# Side-chain changes in a minibinder against NusB

The target was the bacterial transcription antitermination factor NusB: MKYSRNKLQELTMLCIYQYLFYYNDQNRPSLVEIIKGVTDLEVSELDPFASKLIKITIENADSSVKTISGHLTDWKFDRLNLVEQAILLTSYSQFKYMEQPKQVVINVAIELAKKYCDDNSYKFINGVLDKCLV

The starting design was a helical minibinder of 71 residues: GDYKKIMRVFKALKHVSKSQGLMKIGMRLLAQGKSLKEIMKELKKEVKDKPEMKEEFKKELKEQGIDFDKY

Backbone model:
Amino acid sequence: MKYSRNKLQELTMLCIYQYLFYYNDQNRPSLVEIIKGVTDLEVSELDPFASKLIKITIENADSSVKTISGHLTDWKFDRLNLVEQAILLTSYSQFKYMEQPKQVVINVAIELAKKYCDDNSYKFINGVLDKCLV
Amino acid sequence: GDYKKIMRVFKALKHVSKSQGLMKIGMRLLAQGKSLKEIMKELKKEVKDKPEMKEEFKKELKEQGIDFDKY
């Protein structure tokens, strides 16, 4: 099954969301199970860009949180809604580790925020990413 | 829209014991582009014969402003 680029961005964010959701659970699903559940694909069938993005986001989560947190004025990262966390982490990874252009990354993040977050969350997401994608 | 309420459904599921199966079903349907109504129909089927889980889910949905019986 082949997904559009926009759908892959969305599915990747949803995979990270589910990973964060169960992070501290004793019976948490494996990353393989998350990918199969969300995409209906085995890891080997998933577009290499998406599988790399998922892996690198998880591998660098602590470092990414530290950087993003440095640009949060009145909020701690772990107090953000989990969907906001997932958008920020996958967006930062695309820019920092996958050489995606800043404006492309921000535009995708805004569309995801408008779709999945509270009405004004996209303004917050935009502001944070504008500062931290340097 | 529907996506914001669906995310609140998932937030409710976090507080339901042994809800990983429900989360898996809901997430797959969301990824397929299904509506909140379609997702709730399938989740309700899954808890139909599990009265303790159904009661927990109904309670947690109410905390998220979602009426289980509406769907």
């Amino acid at each position: 099954m082949k997904y559009s680029r926009n759908k892959l961005q969305e599915l990747t964010m949803l995979c990270i969301y589910q990973y964060l959701f169960y992070y501290n659970d004793q019976n948490r699903p494996s990353l393989v199970e998350i990918i199969k559940g969300v995409t209906d694909l085995e890891v080997s069938e998933l577009d290499p860009f998406a599988s790399k993005l998922i892996k690198i986001t998880i591998e660098n989560a602590d470092s990414s949180v530290k950087t993003i947190s440095g640009h949060l004025t009145d909020w701690k990262f772990d107090r953000l809604n989990l969907v906001e966390q997932a958008i920020l982490l996958t967006s930062y990874s695309q820019f920092k580790y996958m050489e995606q252009p800043k404006q492309v990354v921000i535009n995708v993040a805004i569309e995801l925020a408008k779709k999945y977050c509270d009405d004004n969350s996209y303004k917050f997401i935009n502001g944070v990413l504008d500062k931290c994608l340097v | 829209g529907d996506y914001k309420k669906i995310m609140r459904v998932f937030k409710a599921l976090k507080h339901v014991s042994k809800s990983q199966g429900l989360m898996k079903i809901g997430m797959r349907l969301l990824a397929q582009g299904k509506s909140l109504k379609e997702i709730m129909k399938e989740l309700k089927k899954e808890v139909k014969d599990k009265p303790e889980m159904k009661e927990e889910f109904k309670k947690e949905l109410k905390e998220q402003g979602i009426d289980f019986d509406k769907y």

The site on NusB was largely helical, with nonpolar and aromatic side chains (L14, Y17, F21, Y22, V38, V83, Y116) alongside lysines such as K7 and K115. Loops added polar and charged residues, including N27, R28, D40 and D119. The binder met this surface with its first two helices.

All structures and outcomes here were computed, so the effects are plausible but untested predictions. Each variant was built on the incumbent, the best design so far, and compared with it. Changes always refer to binder residues.

## 1. Y3->F

Y3, in helix 1, rested against the target's K115 and Y116. Replacing it with phenylalanine was predicted to be very harmful. The model could not place this variant reliably, leaving unexplained why losing only a hydroxyl mattered.

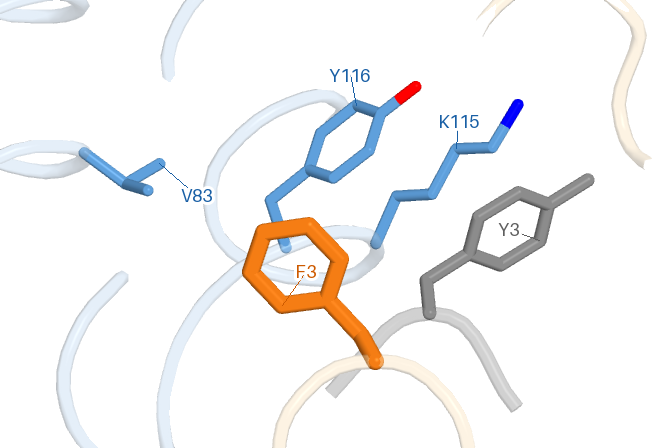
Y3->F near target V83, K115 and Y116, with the old side chain gray, the new one orange and target residues blue. Each close-up shows one of several predicted models, with close polar atoms joined by dashes; only those that persist from model to model count as bonds in the text.

## 2. M27->F

M27, in helix 2, lay against target L14, Y17 and V38. With phenylalanine there, predicted affinity was lower. No dependable binding geometry emerged; perhaps a rigid ring could not follow a surface that flexible methionine fitted.

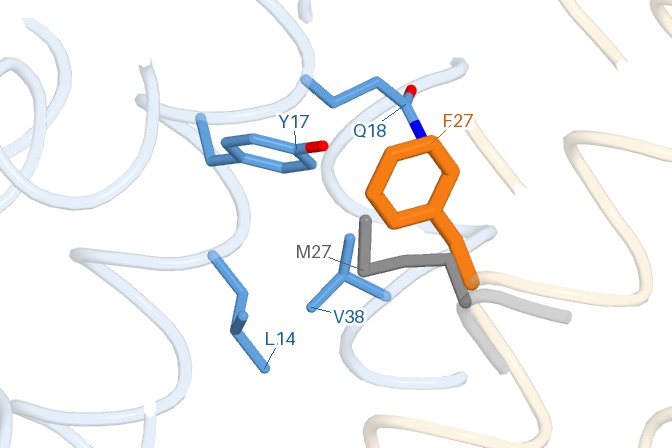
M27->F beside target L14, Y17, Q18 and V38.

## 3. M23->W

M23, also in helix 2, contacted the rings of target F21 and Y22. The tryptophan variant underperformed badly in silico. Its position on the target was uncertain, but the bulky indole may simply have lacked room.

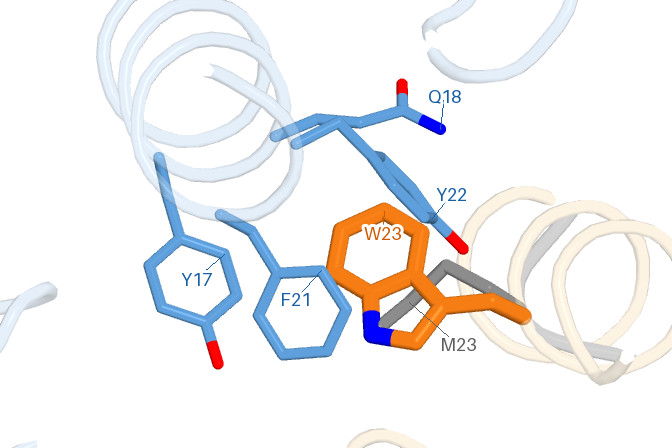
M23->W with target Y17, Q18, F21 and Y22.

## 4. K24->Q and K50->N

Neither K24, in helix 2, nor K50, in a loop, had a persistent target contact. Together, the changes were predicted to improve binding, and this variant became the incumbent. Q24 grazed target Q18, P29 and G37, while N50 still made no lasting contact. A neutral amide might suit the interface edge, or the lysine-rich binder might benefit from less positive charge, but the two changes were never separated.

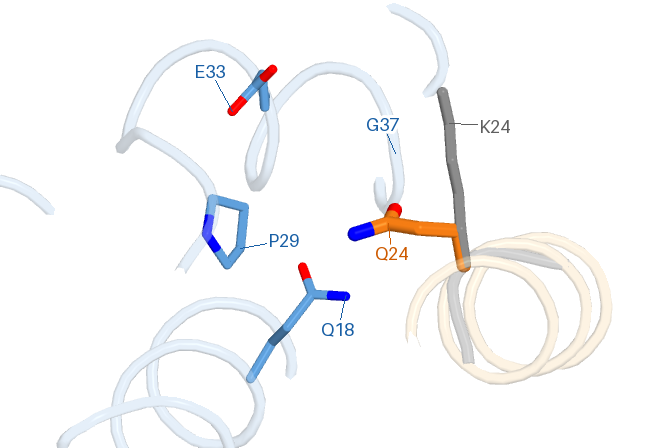
K24->Q near target Q18, P29, E33 and G37.

## 5. L13->A

L13, in helix 1, only brushed target F21. Shortening it to alanine was predicted to impair binding severely, and the complex could not be modelled with confidence. So light a contact hardly explains this; leucine may instead have supported the binder's own fold.

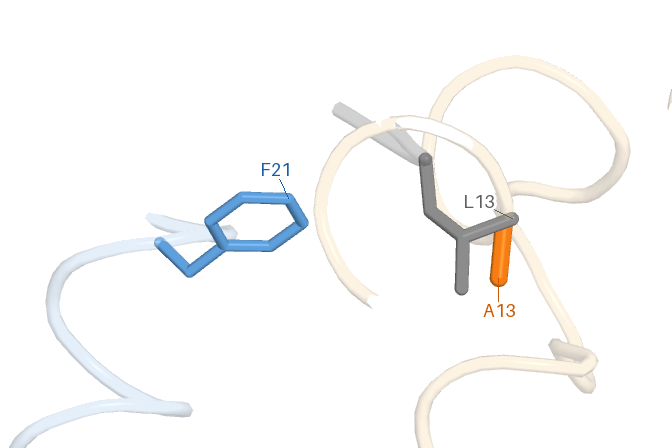
L13->A beside target F21.

## 6. F10->N and R28->Y

F10, in helix 1, leaned on target Y17. Binder R28, in helix 2, hydrogen-bonded to the backbone of target K36 and G37 and formed a salt bridge with D40. Predicted affinity was much lower for the double change. Without a trustworthy structure, the loss could not be assigned to either position.

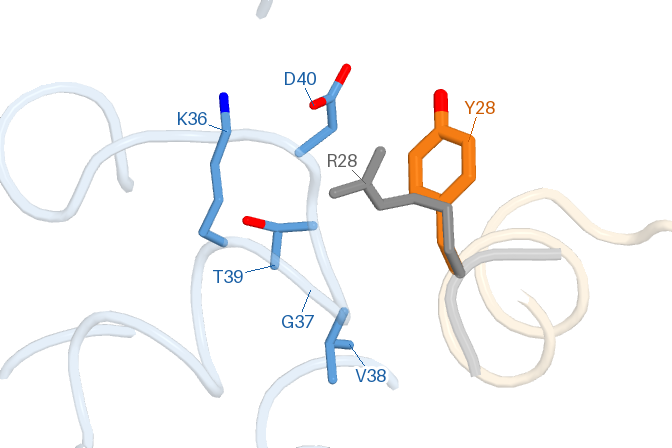
R28->Y near target K36, G37, V38 and D40.

## 7. A31->Q

A31, in helix 2, touched target V38 and hydrogen-bonded through its backbone to K7. Glutamine was predicted to be harmful. It kept the K7 bond, reached target L11 and hydrogen-bonded to the V38 backbone, while binder K14 lost touch with target L82. The longer side chain may have shifted the binder: an added hydrogen bond does not guarantee a better fit.

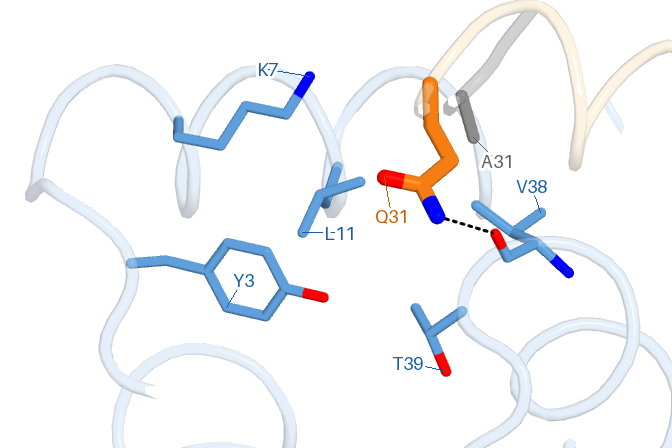
A31->Q with target K7, L11 and V38.

## 8. M7->A

M7, in helix 1, nestled among target Y17, V83 and Y116. The alanine variant underperformed by a wide margin in silico. Only a faint contact with Y17 remained, and binder K4 moved its salt bridge from target D119 to D118. Truncation probably left a hydrophobic hollow unfilled.

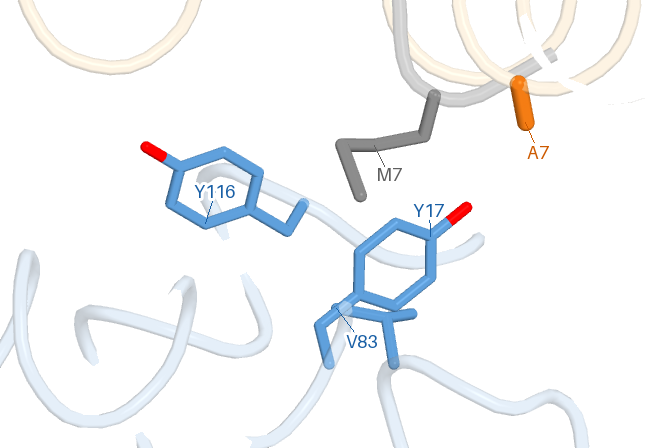
M7->A among target Y17, V83 and Y116.

## 9. L13->D

Here L13, with its light touch on target F21, became aspartate. This was predicted to be very harmful. D13 just reached target Y22, and binder R28 lost its close fit against target D40. As with alanine, removing a large nonpolar side chain may have disturbed how the binder's helices sat together.

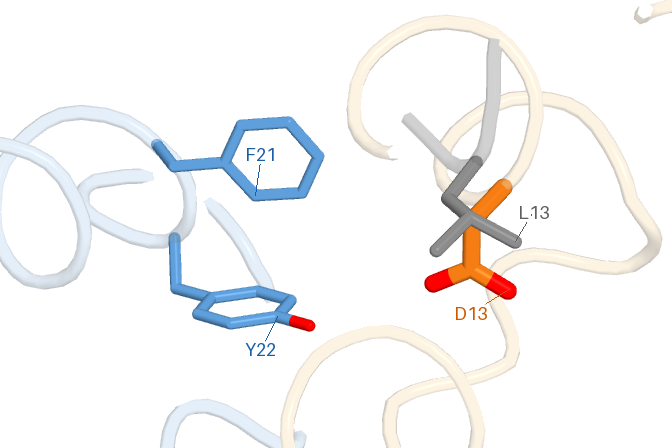
L13->D near target F21 and Y22.

## 10. F10->Y and R28->Y

Tyrosines replaced both F10, the neighbour of target Y17, and binder R28, the partner of target K36, G37 and D40. The pair was predicted to impair binding greatly. Y10 only skimmed target Y17 and F21; Y28 lay against D40 without arginine's salt bridge or hydrogen bonds. Tyrosine at 28 was common to this variant and variant 6, which made it a suspect, but it was never tested alone.

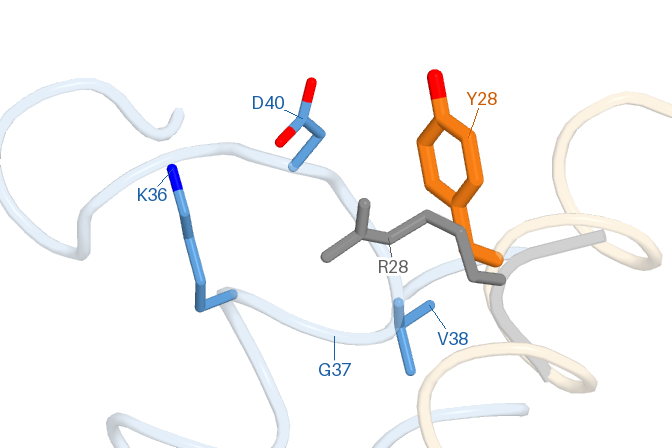
R28->Y beside target K36, G37, V38 and D40.

## 11. Q20->R

Q20, early in helix 2, sat against target Y22. The arginine variant outperformed the incumbent in silico and replaced it. R20 hydrogen-bonded to the backbone of target N27 and lay along the target's R28, while binder K14 regained a hydrogen bond to the backbone of target F21. Arginine's length probably let it reach the loop, where a backbone carbonyl could accept a hydrogen bond.

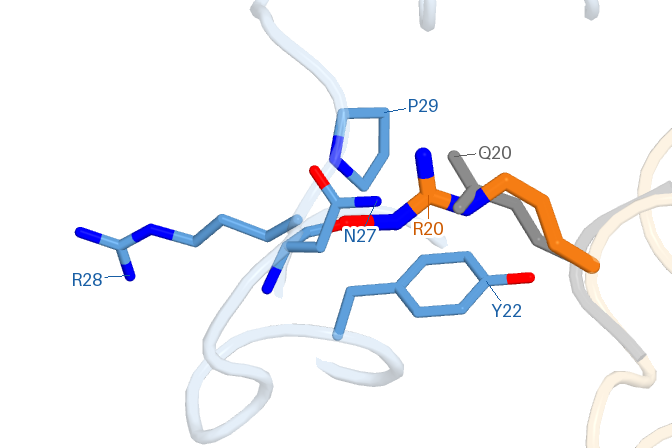
Q20->R with target Y22, N27, R28 and P29.

## 12. M27->F and Q64->E

The change at M27, which contacted target L14, Y17 and V38, was now paired with one at Q64, in helix 4, which had no stable target contact. Predicted affinity was far lower. F27 met Y17 and Q18 but left L14 and V38, and binder F10 and M23 both lost Y17. A poorly fitting ring would agree with variant 2, although E64 may have contributed.

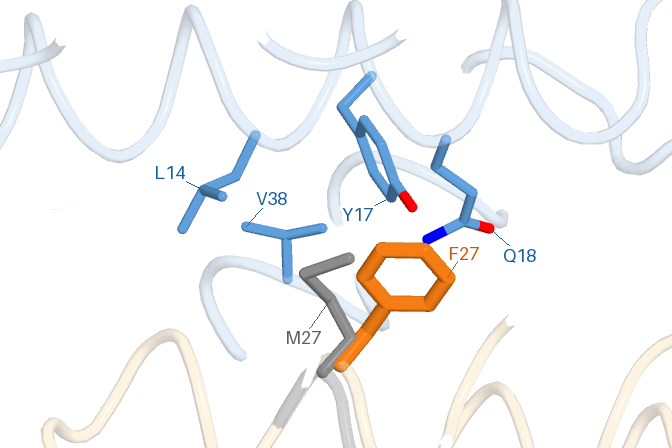
M27->F among target L14, Y17, Q18 and V38.

## 13. Y3->F and E46->M

Y3 lay against target K115 and Y116, whereas E46, in helix 3, made no regular target contact. This combination underperformed in silico. F3 kept both neighbours and M46 gained none, so the contacts did not explain the loss. Together with variant 1, it suggested a preference for tyrosine at position 3.

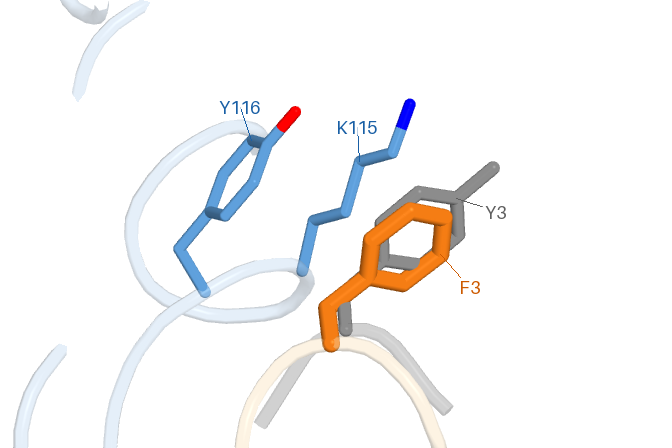
Y3->F against target K115 and Y116.

## 14. G21->V

G21, in helix 2, had no sustained contact with the target. Valine was predicted to be helpful and was carried into the new incumbent. It made no steady contact either, though binder M23 shifted from target Y17 to Q18. The benefit was probably indirect, since replacing flexible glycine can stiffen a helix or fill space within the binder.

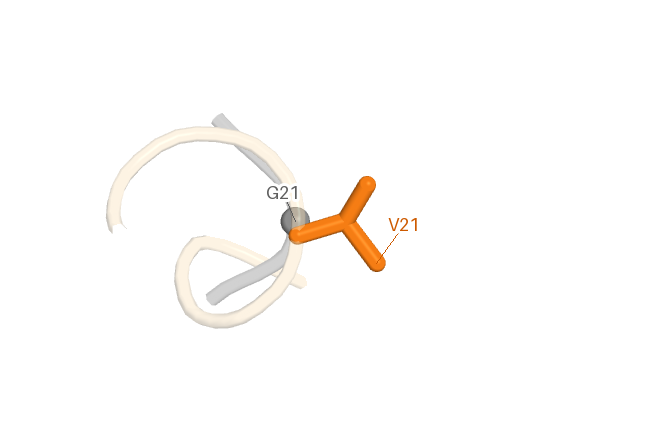
G21->V, with no target residue near enough to be drawn.

## 15. L30->F

L30, in helix 2, fitted against target L14 and Y116. Phenylalanine was predicted to impair binding sharply. It touched the same residues, so the contacts gave no explanation, though the larger, flatter side chain may have strained the fit.

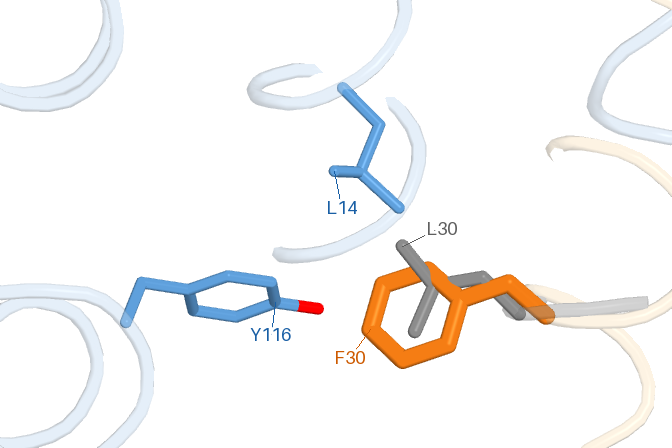
L30->F beside target L14 and Y116.

## 16. R28->G

Glycine replaced binder R28, which bonded to the backbone of target K36 and G37 and paired with D40. The change was predicted to be harmless but no improvement, so the incumbent stayed. The salt bridge vanished, G28 made a backbone-to-backbone hydrogen bond with G37, and binder S19 and R20 gained contacts with target Y22. These may have compensated, or the salt bridge may have been worth little. Losing arginine alone therefore seemed an unlikely explanation for variants 6 and 10.

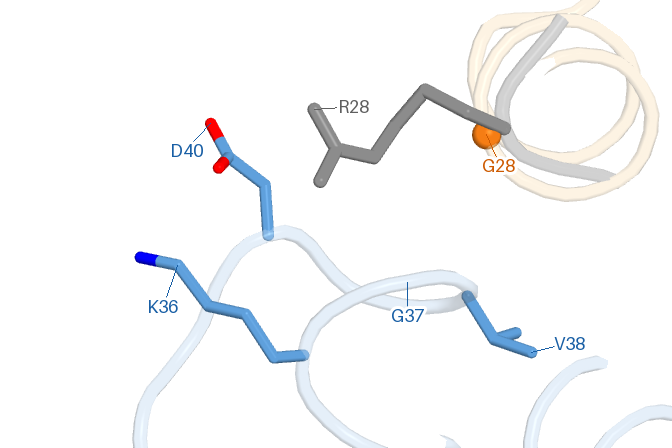
R28->G near target K36, G37, V38 and D40.

## 17. F10->T

F10, resting on target Y17, became threonine. Predicted affinity was about the same, and the change was not adopted. T10 both touched Y17 and hydrogen-bonded to it, perhaps making up for the missing ring.

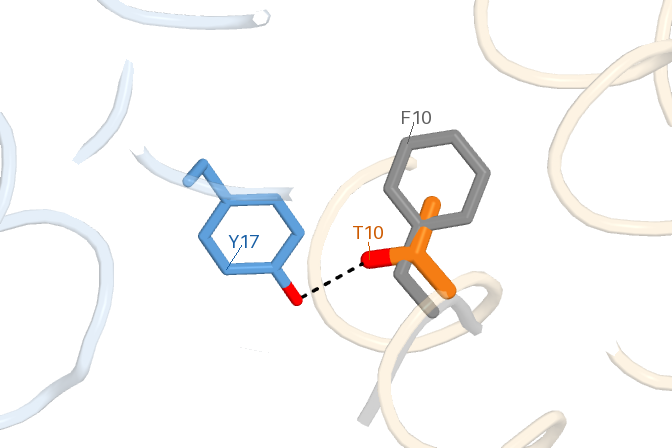
F10->T beside target Y17.

## The final design

The best design was variant 14, carrying Q20->R, G21->V, K24->Q and K50->N: GDYKKIMRVFKALKHVSKSRVLMQIGMRLLAQGKSLKEIMKELKKEVKDNPEMKEEFKKELKEQGIDFDKY

It far outperformed the starting design in silico, and its interface was modelled with confidence.

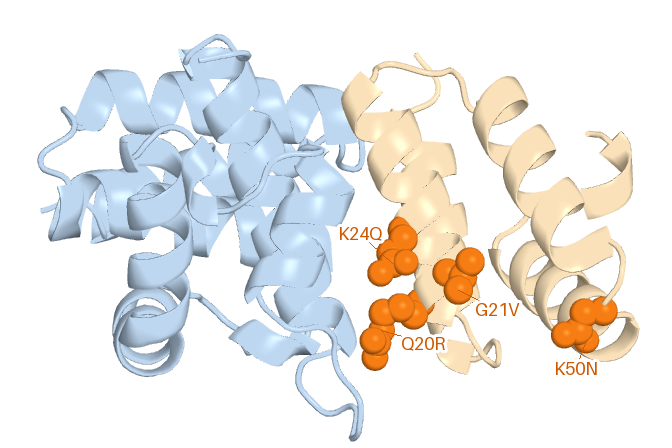
The final complex, with the target pale blue, the binder pale orange and side chains that differ from the start as orange spheres.

## What NusB wants from a binder

The predictions favored a nonpolar centre of closely fitted side chains: binder M7 against target Y17, V83 and Y116; M23 against F21 and Y22; M27 against L14, Y17 and V38; and L30 against L14 and Y116. They disfavored shrinking position 7 to alanine or putting aromatic rings at 23, 27 or 30.

Around that centre, they favored tyrosine at binder position 3, a small alanine at 31, and arginine at 20 to reach the target's N27 loop. Position 10 accepted phenylalanine or threonine against target Y17. Position 28 accepted arginine or glycine, whereas both variants with tyrosine there fared poorly. Binder K4 and K14 also contacted the target, at D119 and F21 respectively, but were never changed.

Residues with little or no target contact mattered too. The predictions favored leucine over alanine or aspartate at binder position 13, valine over glycine at 21, and Q24 with N50 as a pair.